# Shaping a nanobody against S-adenosylmethionine tRNA ribosyltransferase

The target is a bacterial S-adenosylmethionine tRNA ribosyltransferase, or possibly one domain of it. The binding site is mostly helical and mixes nonpolar and charged side chains.

Target sequence: MGTLEDMVIAACVLEMARERGPGKTLCPSEVARRLDPEDWEPLMPRVRLAAAKLAAERKVRVTQQGVEVDPLLVSGPFRIGVVAAE

Starting nanobody: QVQLQESGGGLVQAGGSLTLSCAVSGLTFSRYNMGWFRQAPGKEREFVAAIDRIGDTTYYTDSVKGRFTISRDNAKNTVFLQMNSLKPEDTAVYYCAAFRILRRPGPDGSGVEFYWGQGTQVTVSS

A model of the two together, with the target as the first chain:
Amino acid sequence: MGTLEDMVIAACVLEMARERGPGKTLCPSEVARRLDPEDWEPLMPRVRLAAAKLAAERKVRVTQQGVEVDPLLVSGPFRIGVVAAE
Amino acid sequence: QVQLQESGGGLVQAGGSLTLSCAVSGLTFSRYNMGWFRQAPGKEREFVAAIDRIGDTTYYTDSVKGRFTISRDNAKNTVFLQMNSLKPEDTAVYYCAAFRILRRPGPDGSGVEFYWGQGTQVTVSS
């Protein structure tokens, strides 16, 4: 059994964004709870970082109040969604 | 039963190349993310590379970016690791892994299911 790795967290962010589908979003706590519902809060900084890295690679879209933001530069809650097709 | 069988390891000079393969049976391959991990003597196992279920997204640890390429062939139930510009610090046992994000946590409370191969030795001499 392996340790929960950062790339597993990133895979979860991406899969959950895809499950949610276009035009819908999820928050980082939903990812953390999916991975470890009994001890999810310590995962939050790692989930936020994974979302930021995926957004920098244009694999997900991170928004606040519907506006795309850089999650490393903003404070407060943000949403994660798929990158819109056309 | 699930089997992950690595091959392609061996001894190579620094600067050389190897291709690792992992043949997978006993699971629905297209439902699993695939990865490579490695463990050097006296060290903990570390992540090397991963590729998502459909092959659209790849992940690499920083020390291998630009040198290693992960790929998969879902028709052949096989994942590959192309290793170029090998360095002595790449010496390790390389493990293939299959994992998926569970819809509900498993019996151990984890949201992730993992299967592991037996490992193949890669030795890079200077």

Numbering runs sequentially along each chain rather than following an antibody scheme. All structures and binding effects here are computed, not measured. Each candidate is compared with its parent, the best design so far.

## 1. Position 59

In the binder's CDR2, Tyr59 rests against target Met7 and Ala10. What does glutamate in place of Tyr59 do?

Predicted binding is far weaker, and the parent stays. The model cannot place this candidate reliably. A charged side chain is probably a poor replacement for an aromatic ring on this nonpolar patch.

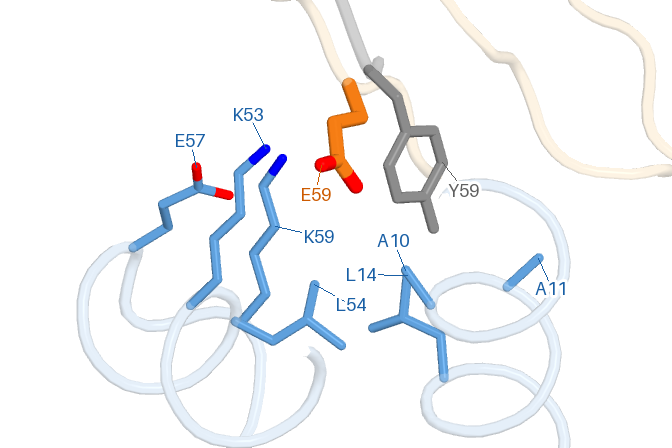
Glutamate (orange) in place of Tyr59 (gray), with target residues in blue, including Ala10, Leu14 and Lys59. These views use one predicted model apiece and draw its polar contacts as dashes; the discussion ignores those that don't recur across predictions.

## 2. Position 109

Gly109 of CDR3 grazes target Leu35, Asp36 and Pro37. How does isoleucine in place of Gly109 fare?

It scores below the parent and is dropped. Isoleucine finds no lasting contact, and binder Gly111 loses its backbone hydrogen bond with target Leu35. The branched side chain may disturb the loop's shape.

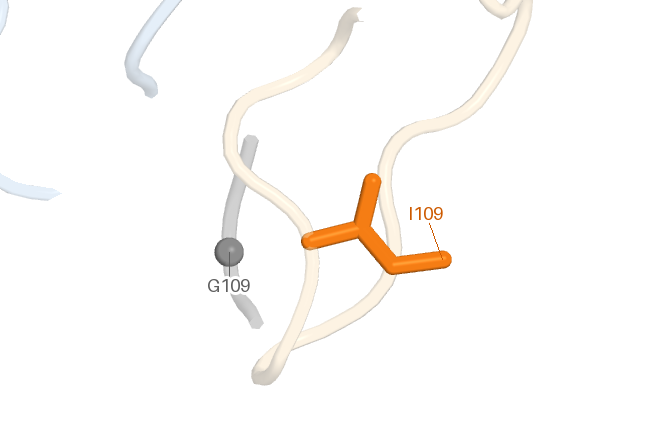
Isoleucine in place of Gly109, with no target residue near enough to draw.

## 3. Position 102

The backbone of CDR3's Leu102 hydrogen-bonds to target Arg34. What follows from phenylalanine in place of Leu102?

The substitution is expected to hurt, so leucine stays. That hydrogen bond survives, but binder Ile101 trades target Glu15 for Ala11, binder Tyr59 leaves target Met7, and binder Gly111 loses its bond to target Leu35. The ring seems to shift how the nanobody sits.

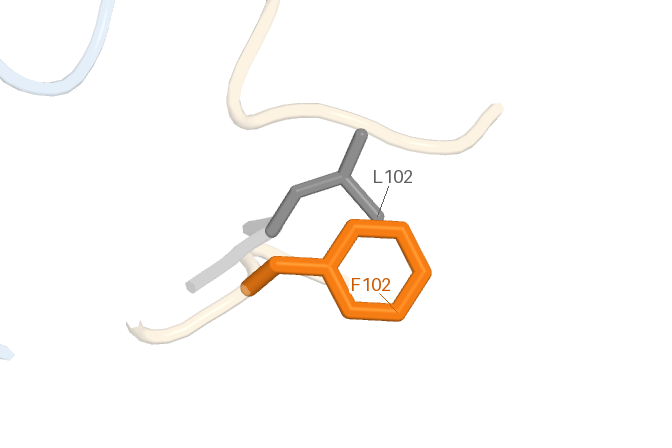
Phenylalanine in place of Leu102, with no target residue close enough to show.

## 4. Position 114

Phe114, late in CDR3, lies against target Val8. How does tryptophan in place of Phe114 compare?

This is a predicted gain, and the candidate becomes the parent. Trp114 keeps target Val8 and also reaches Met1, suggesting that the larger ring covers more nonpolar surface.

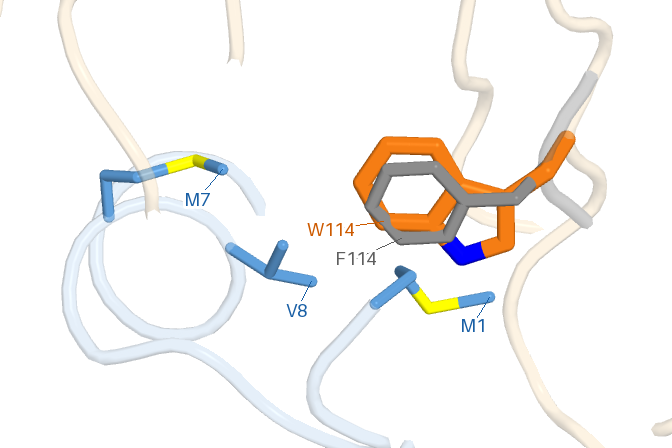
Tryptophan in place of Phe114, beside target Met1, Met7 and Val8.

## 5. Position 101

CDR3's Ile101 nestles against target Cys12, Glu15 and Arg34. What happens with proline in place of Ile101?

The candidate scores far below the parent and is discarded. Proline touches target Cys12, Glu15 and Met16, but not Arg34. Binder Thr57, Tyr59 and Trp114 gain contacts, while binder Phe37 leaves target Glu5 and Met7, and binder Phe99 also leaves Met7. Proline's constrained backbone may reshape the loop and tilt the interface.

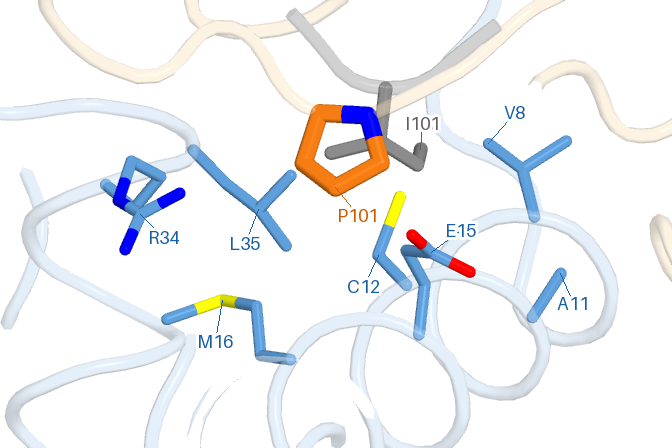
Proline in place of Ile101, near target Cys12, Glu15, Met16 and Arg34.

## 6. Positions 56 and 99

Asp56 in CDR2 forms a salt bridge with target Arg18 and a backbone hydrogen bond to Lys59. Phe99 in CDR3 covers target Met7, Val8 and Ala11. What comes of glutamine in place of Asp56 together with valine in place of Phe99?

The predicted loss is large, and neither is kept. No dependable pose emerges. Losing the charge, the ring or both could be responsible, since the substitutions are not tested separately.

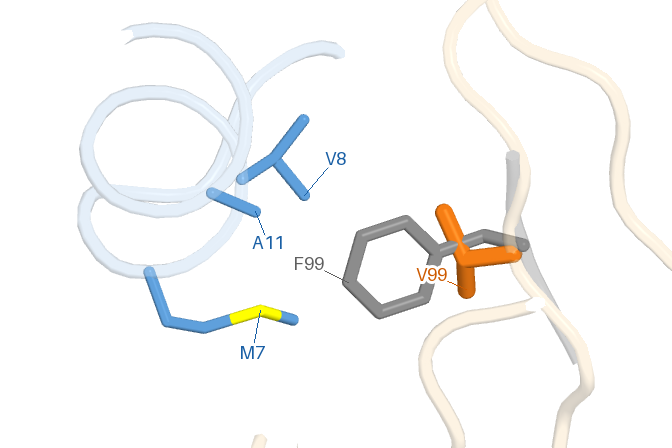
Valine in place of Phe99, overlaid on the parent's pose beside target Met7, Val8 and Ala11.

## 7. Position 109

In the current parent, binder Gly109 only brushes target Pro37. What is the effect of asparagine in place of Gly109?

Predicted binding is about the same, and glycine stays. Asparagine leans on target Glu38 and hydrogen-bonds to it. This polar residue appears easier to accommodate than isoleucine, though its new bond may merely replace one with water.

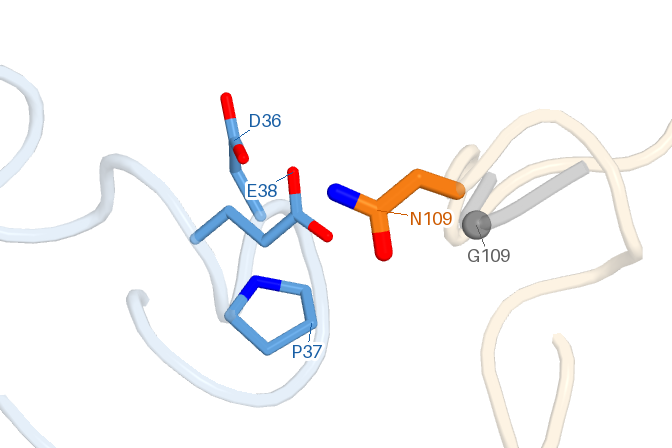
Asparagine in place of Gly109, near target Asp36, Pro37 and Glu38.

## 8. Position 101

Binder Ile101 contacts target Cys12 and the charged Glu15 and Arg34. How does arginine in place of Ile101 do?

It is expected to hurt badly, so isoleucine remains. The model settles on no trustworthy arrangement. Together with the proline result, this suggests a need for compact nonpolar packing on an undistorted backbone.

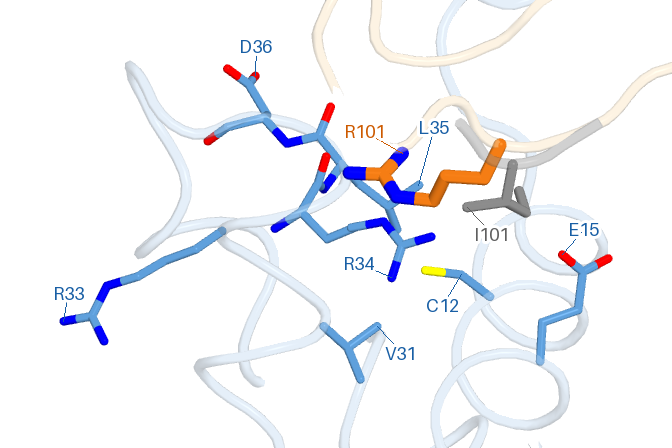
Arginine in place of Ile101, overlaid on the parent's pose near target Cys12, Glu15 and Arg34.

## 9. Position 111

CDR3's Gly111 now makes only glancing contact with target Arg34 and Leu35. What does proline in place of Gly111 bring?

Predicted binding is stronger, and proline is carried forward. It settles against target Leu35, although binder Ile101 loses target Glu15 and binder Val112 loses target Val8. The new packing may help in this parent, but the mixed contact changes leave the cause uncertain.

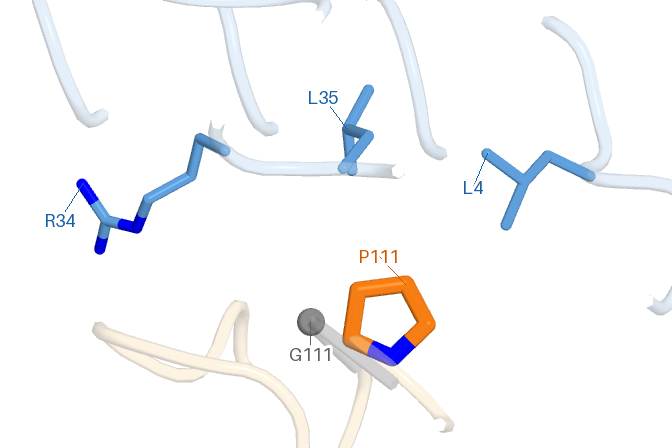
Proline in place of Gly111, beside target Leu4, Arg34 and Leu35.

## 10. Positions 59 and 110

Binder Tyr59 touches target Met7 and Ala10, while CDR3's Ser110 has no consistent partner on the target. What about tryptophan in place of Tyr59 along with asparagine in place of Ser110?

The candidate scores above the parent and replaces it. Trp59 spans target Met7, Ala10, Ala11 and Leu14, binder Asn110 makes no stable contact, and binder Asp56 loses its salt bridge with target Arg18. Broader nonpolar coverage is a plausible reason, but neither substitution can be credited alone.

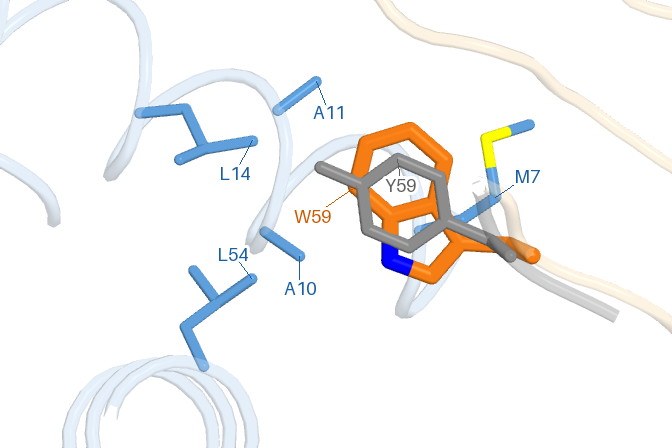
Tryptophan in place of Tyr59, with target Met7, Ala10, Ala11, Leu14 and Leu54.

## 11. Position 59

Binder Trp59 lies across target Met7, Ala10, Ala11 and Leu14. What results from leucine in place of Trp59?

A large predicted loss follows, and tryptophan stays. Leucine only skims the patch. Binder Asp56 loses its bonds to target Lys59, which meets binder Thr57 and Thr58 instead, and binder Lys65 gains a salt bridge with target Glu57. Given the glutamate result too, this position seems to need a broad aromatic ring.

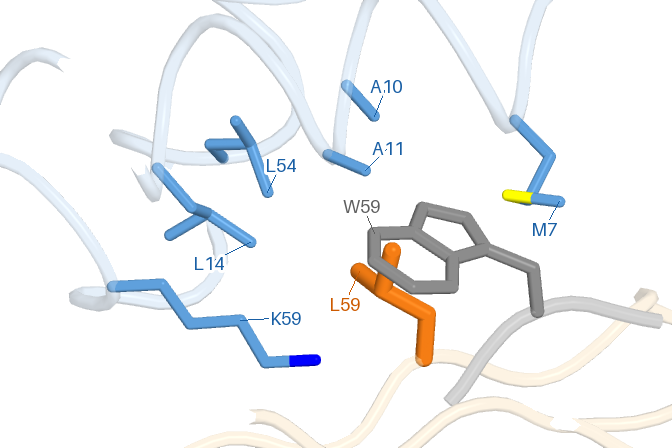
Leucine in place of Trp59, near target Met7, Ala10, Ala11 and Leu14.

## 12. Position 111

Binder Pro111 sits against target Leu35. How does glutamate in place of Pro111 compare?

The two score about level, so the parent stands. Glutamate touches target Leu35 and Pro37, and binder Val112 regains target Val8. Proline's rigidity is apparently dispensable here.

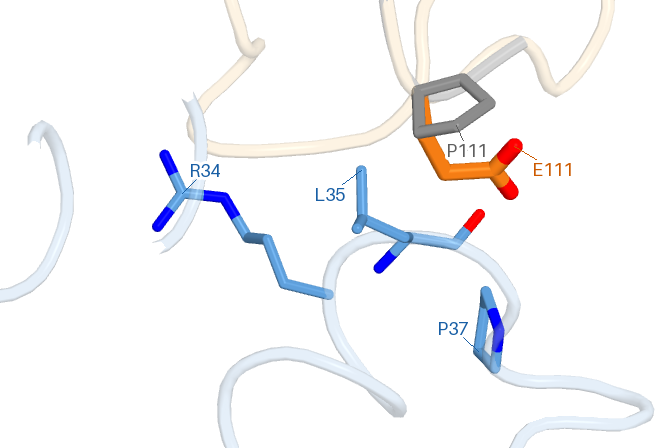
Glutamate in place of Pro111, beside target Arg34, Leu35 and Pro37.

## 13. Position 103

Arg103 in CDR3 leans on target Glu19. What does reversing the charge, with glutamate in place of Arg103, do?

Predicted binding hardly moves, and arginine is retained. Glu103 makes a backbone hydrogen bond to target Arg34 instead. Attraction to target Glu19 probably contributes little.

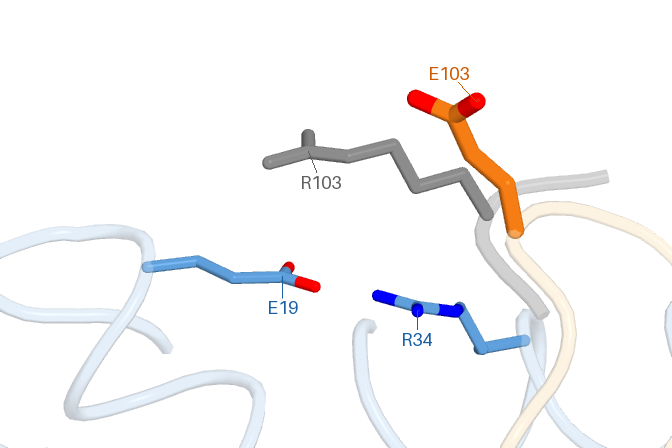
Glutamate in place of Arg103, with target Glu19 and Arg34.

## 14. Position 53

CDR2's Arg53 forms a salt bridge with target Glu15 but lies near the target's positive Arg18. How does histidine in place of Arg53 fare?

No clear change is predicted, and the parent stays. Histidine has only faint contact with either residue. Lost attraction and relieved repulsion may roughly cancel.

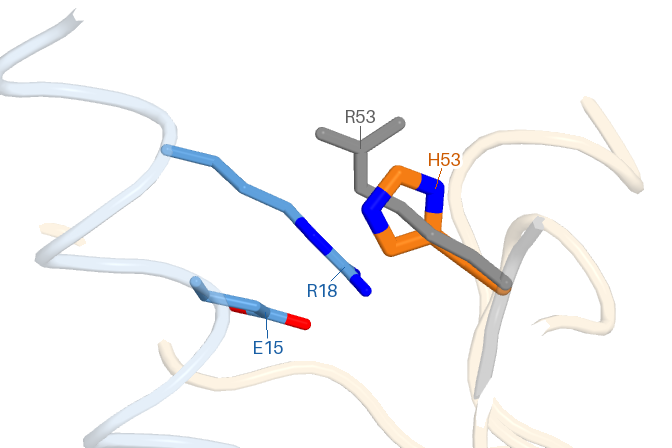
Histidine in place of Arg53, near target Glu15 and Arg18.

## 15. Position 111

Binder Pro111 still rests on target Leu35. What happens on restoring glycine in place of Pro111?

The candidate scores much like the parent, which is kept. Glycine grazes target Met1, Arg34 and Leu35, and binder Val112 recovers target Val8. Proline's earlier advantage does not reappear, so it may depend on the surrounding sequence, which now includes Trp59 and Asn110.

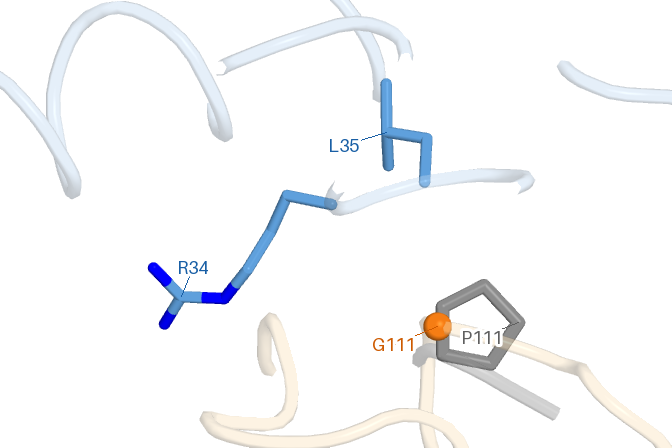
Glycine in place of Pro111, beside target Arg34 and Leu35.

## 16. Position 103

The long side chain of binder Arg103 reaches target Glu19. What does serine in place of Arg103 change?

Predicted binding is essentially unchanged, and the parent remains. Serine just brushes target Arg34. Like glutamate, it suggests that this side chain matters little.

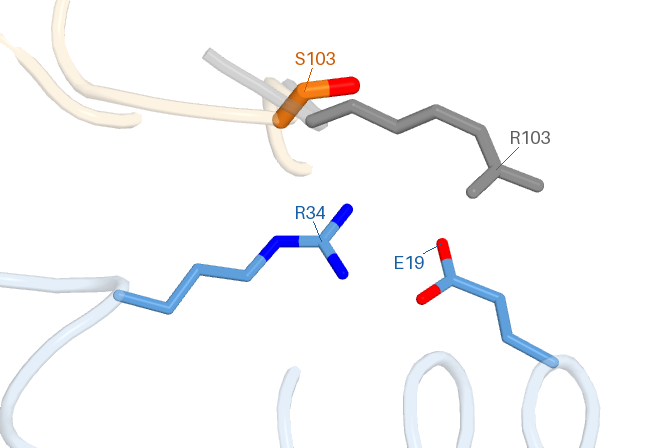
Serine in place of Arg103, with target Glu19 and Arg34.

## The resulting design

The best design overall is candidate 10, which carries Trp59, Asn110, Pro111 and Trp114. Its predicted binding is far stronger than the starting nanobody's, and its interface is modelled with confidence.

Final sequence: QVQLQESGGGLVQAGGSLTLSCAVSGLTFSRYNMGWFRQAPGKEREFVAAIDRIGDTTWYTDSVKGRFTISRDNAKNTVFLQMNSLKPEDTAVYYCAAFRILRRPGPDGNPVEWYWGQGTQVTVSS

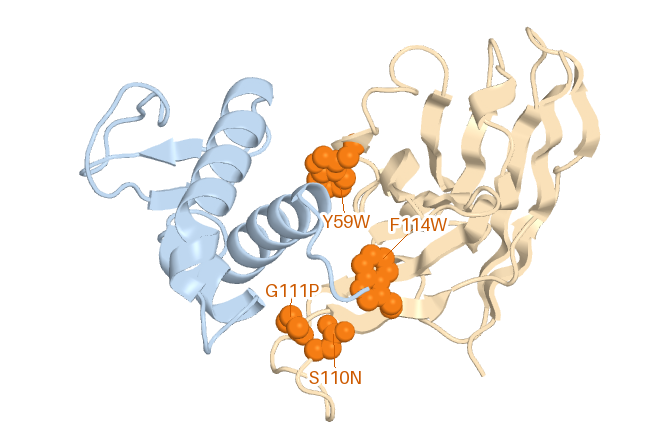
The final complex, with the target pale blue, the binder pale orange and side chains that differ from the start as orange spheres.

## What this target wants

The predictions favor broad aromatic coverage of the target's nonpolar helical face, formed by Met7, Val8, Ala10, Ala11 and Leu14. Binder Trp59, Phe99 and Trp114 supply it, joined by framework Phe37 and Phe47. Beside them, the favored design keeps nonpolar Ile101 against target Cys12 and Arg34, and leucine at binder position 102, whose backbone bonds to that arginine. The binder's acidic Asp52 and Asp56 pair with target Arg18 and Lys59, though neither is tested alone.

Binder positions 53, 103 and 111 tolerate the alternatives tried in the final sequence, and position 109 accepts glycine or asparagine. The predictions argue against glutamate or leucine at binder position 59, proline or arginine at 101, phenylalanine at 102, isoleucine at 109, and removing the Asp56 charge and Phe99 ring together.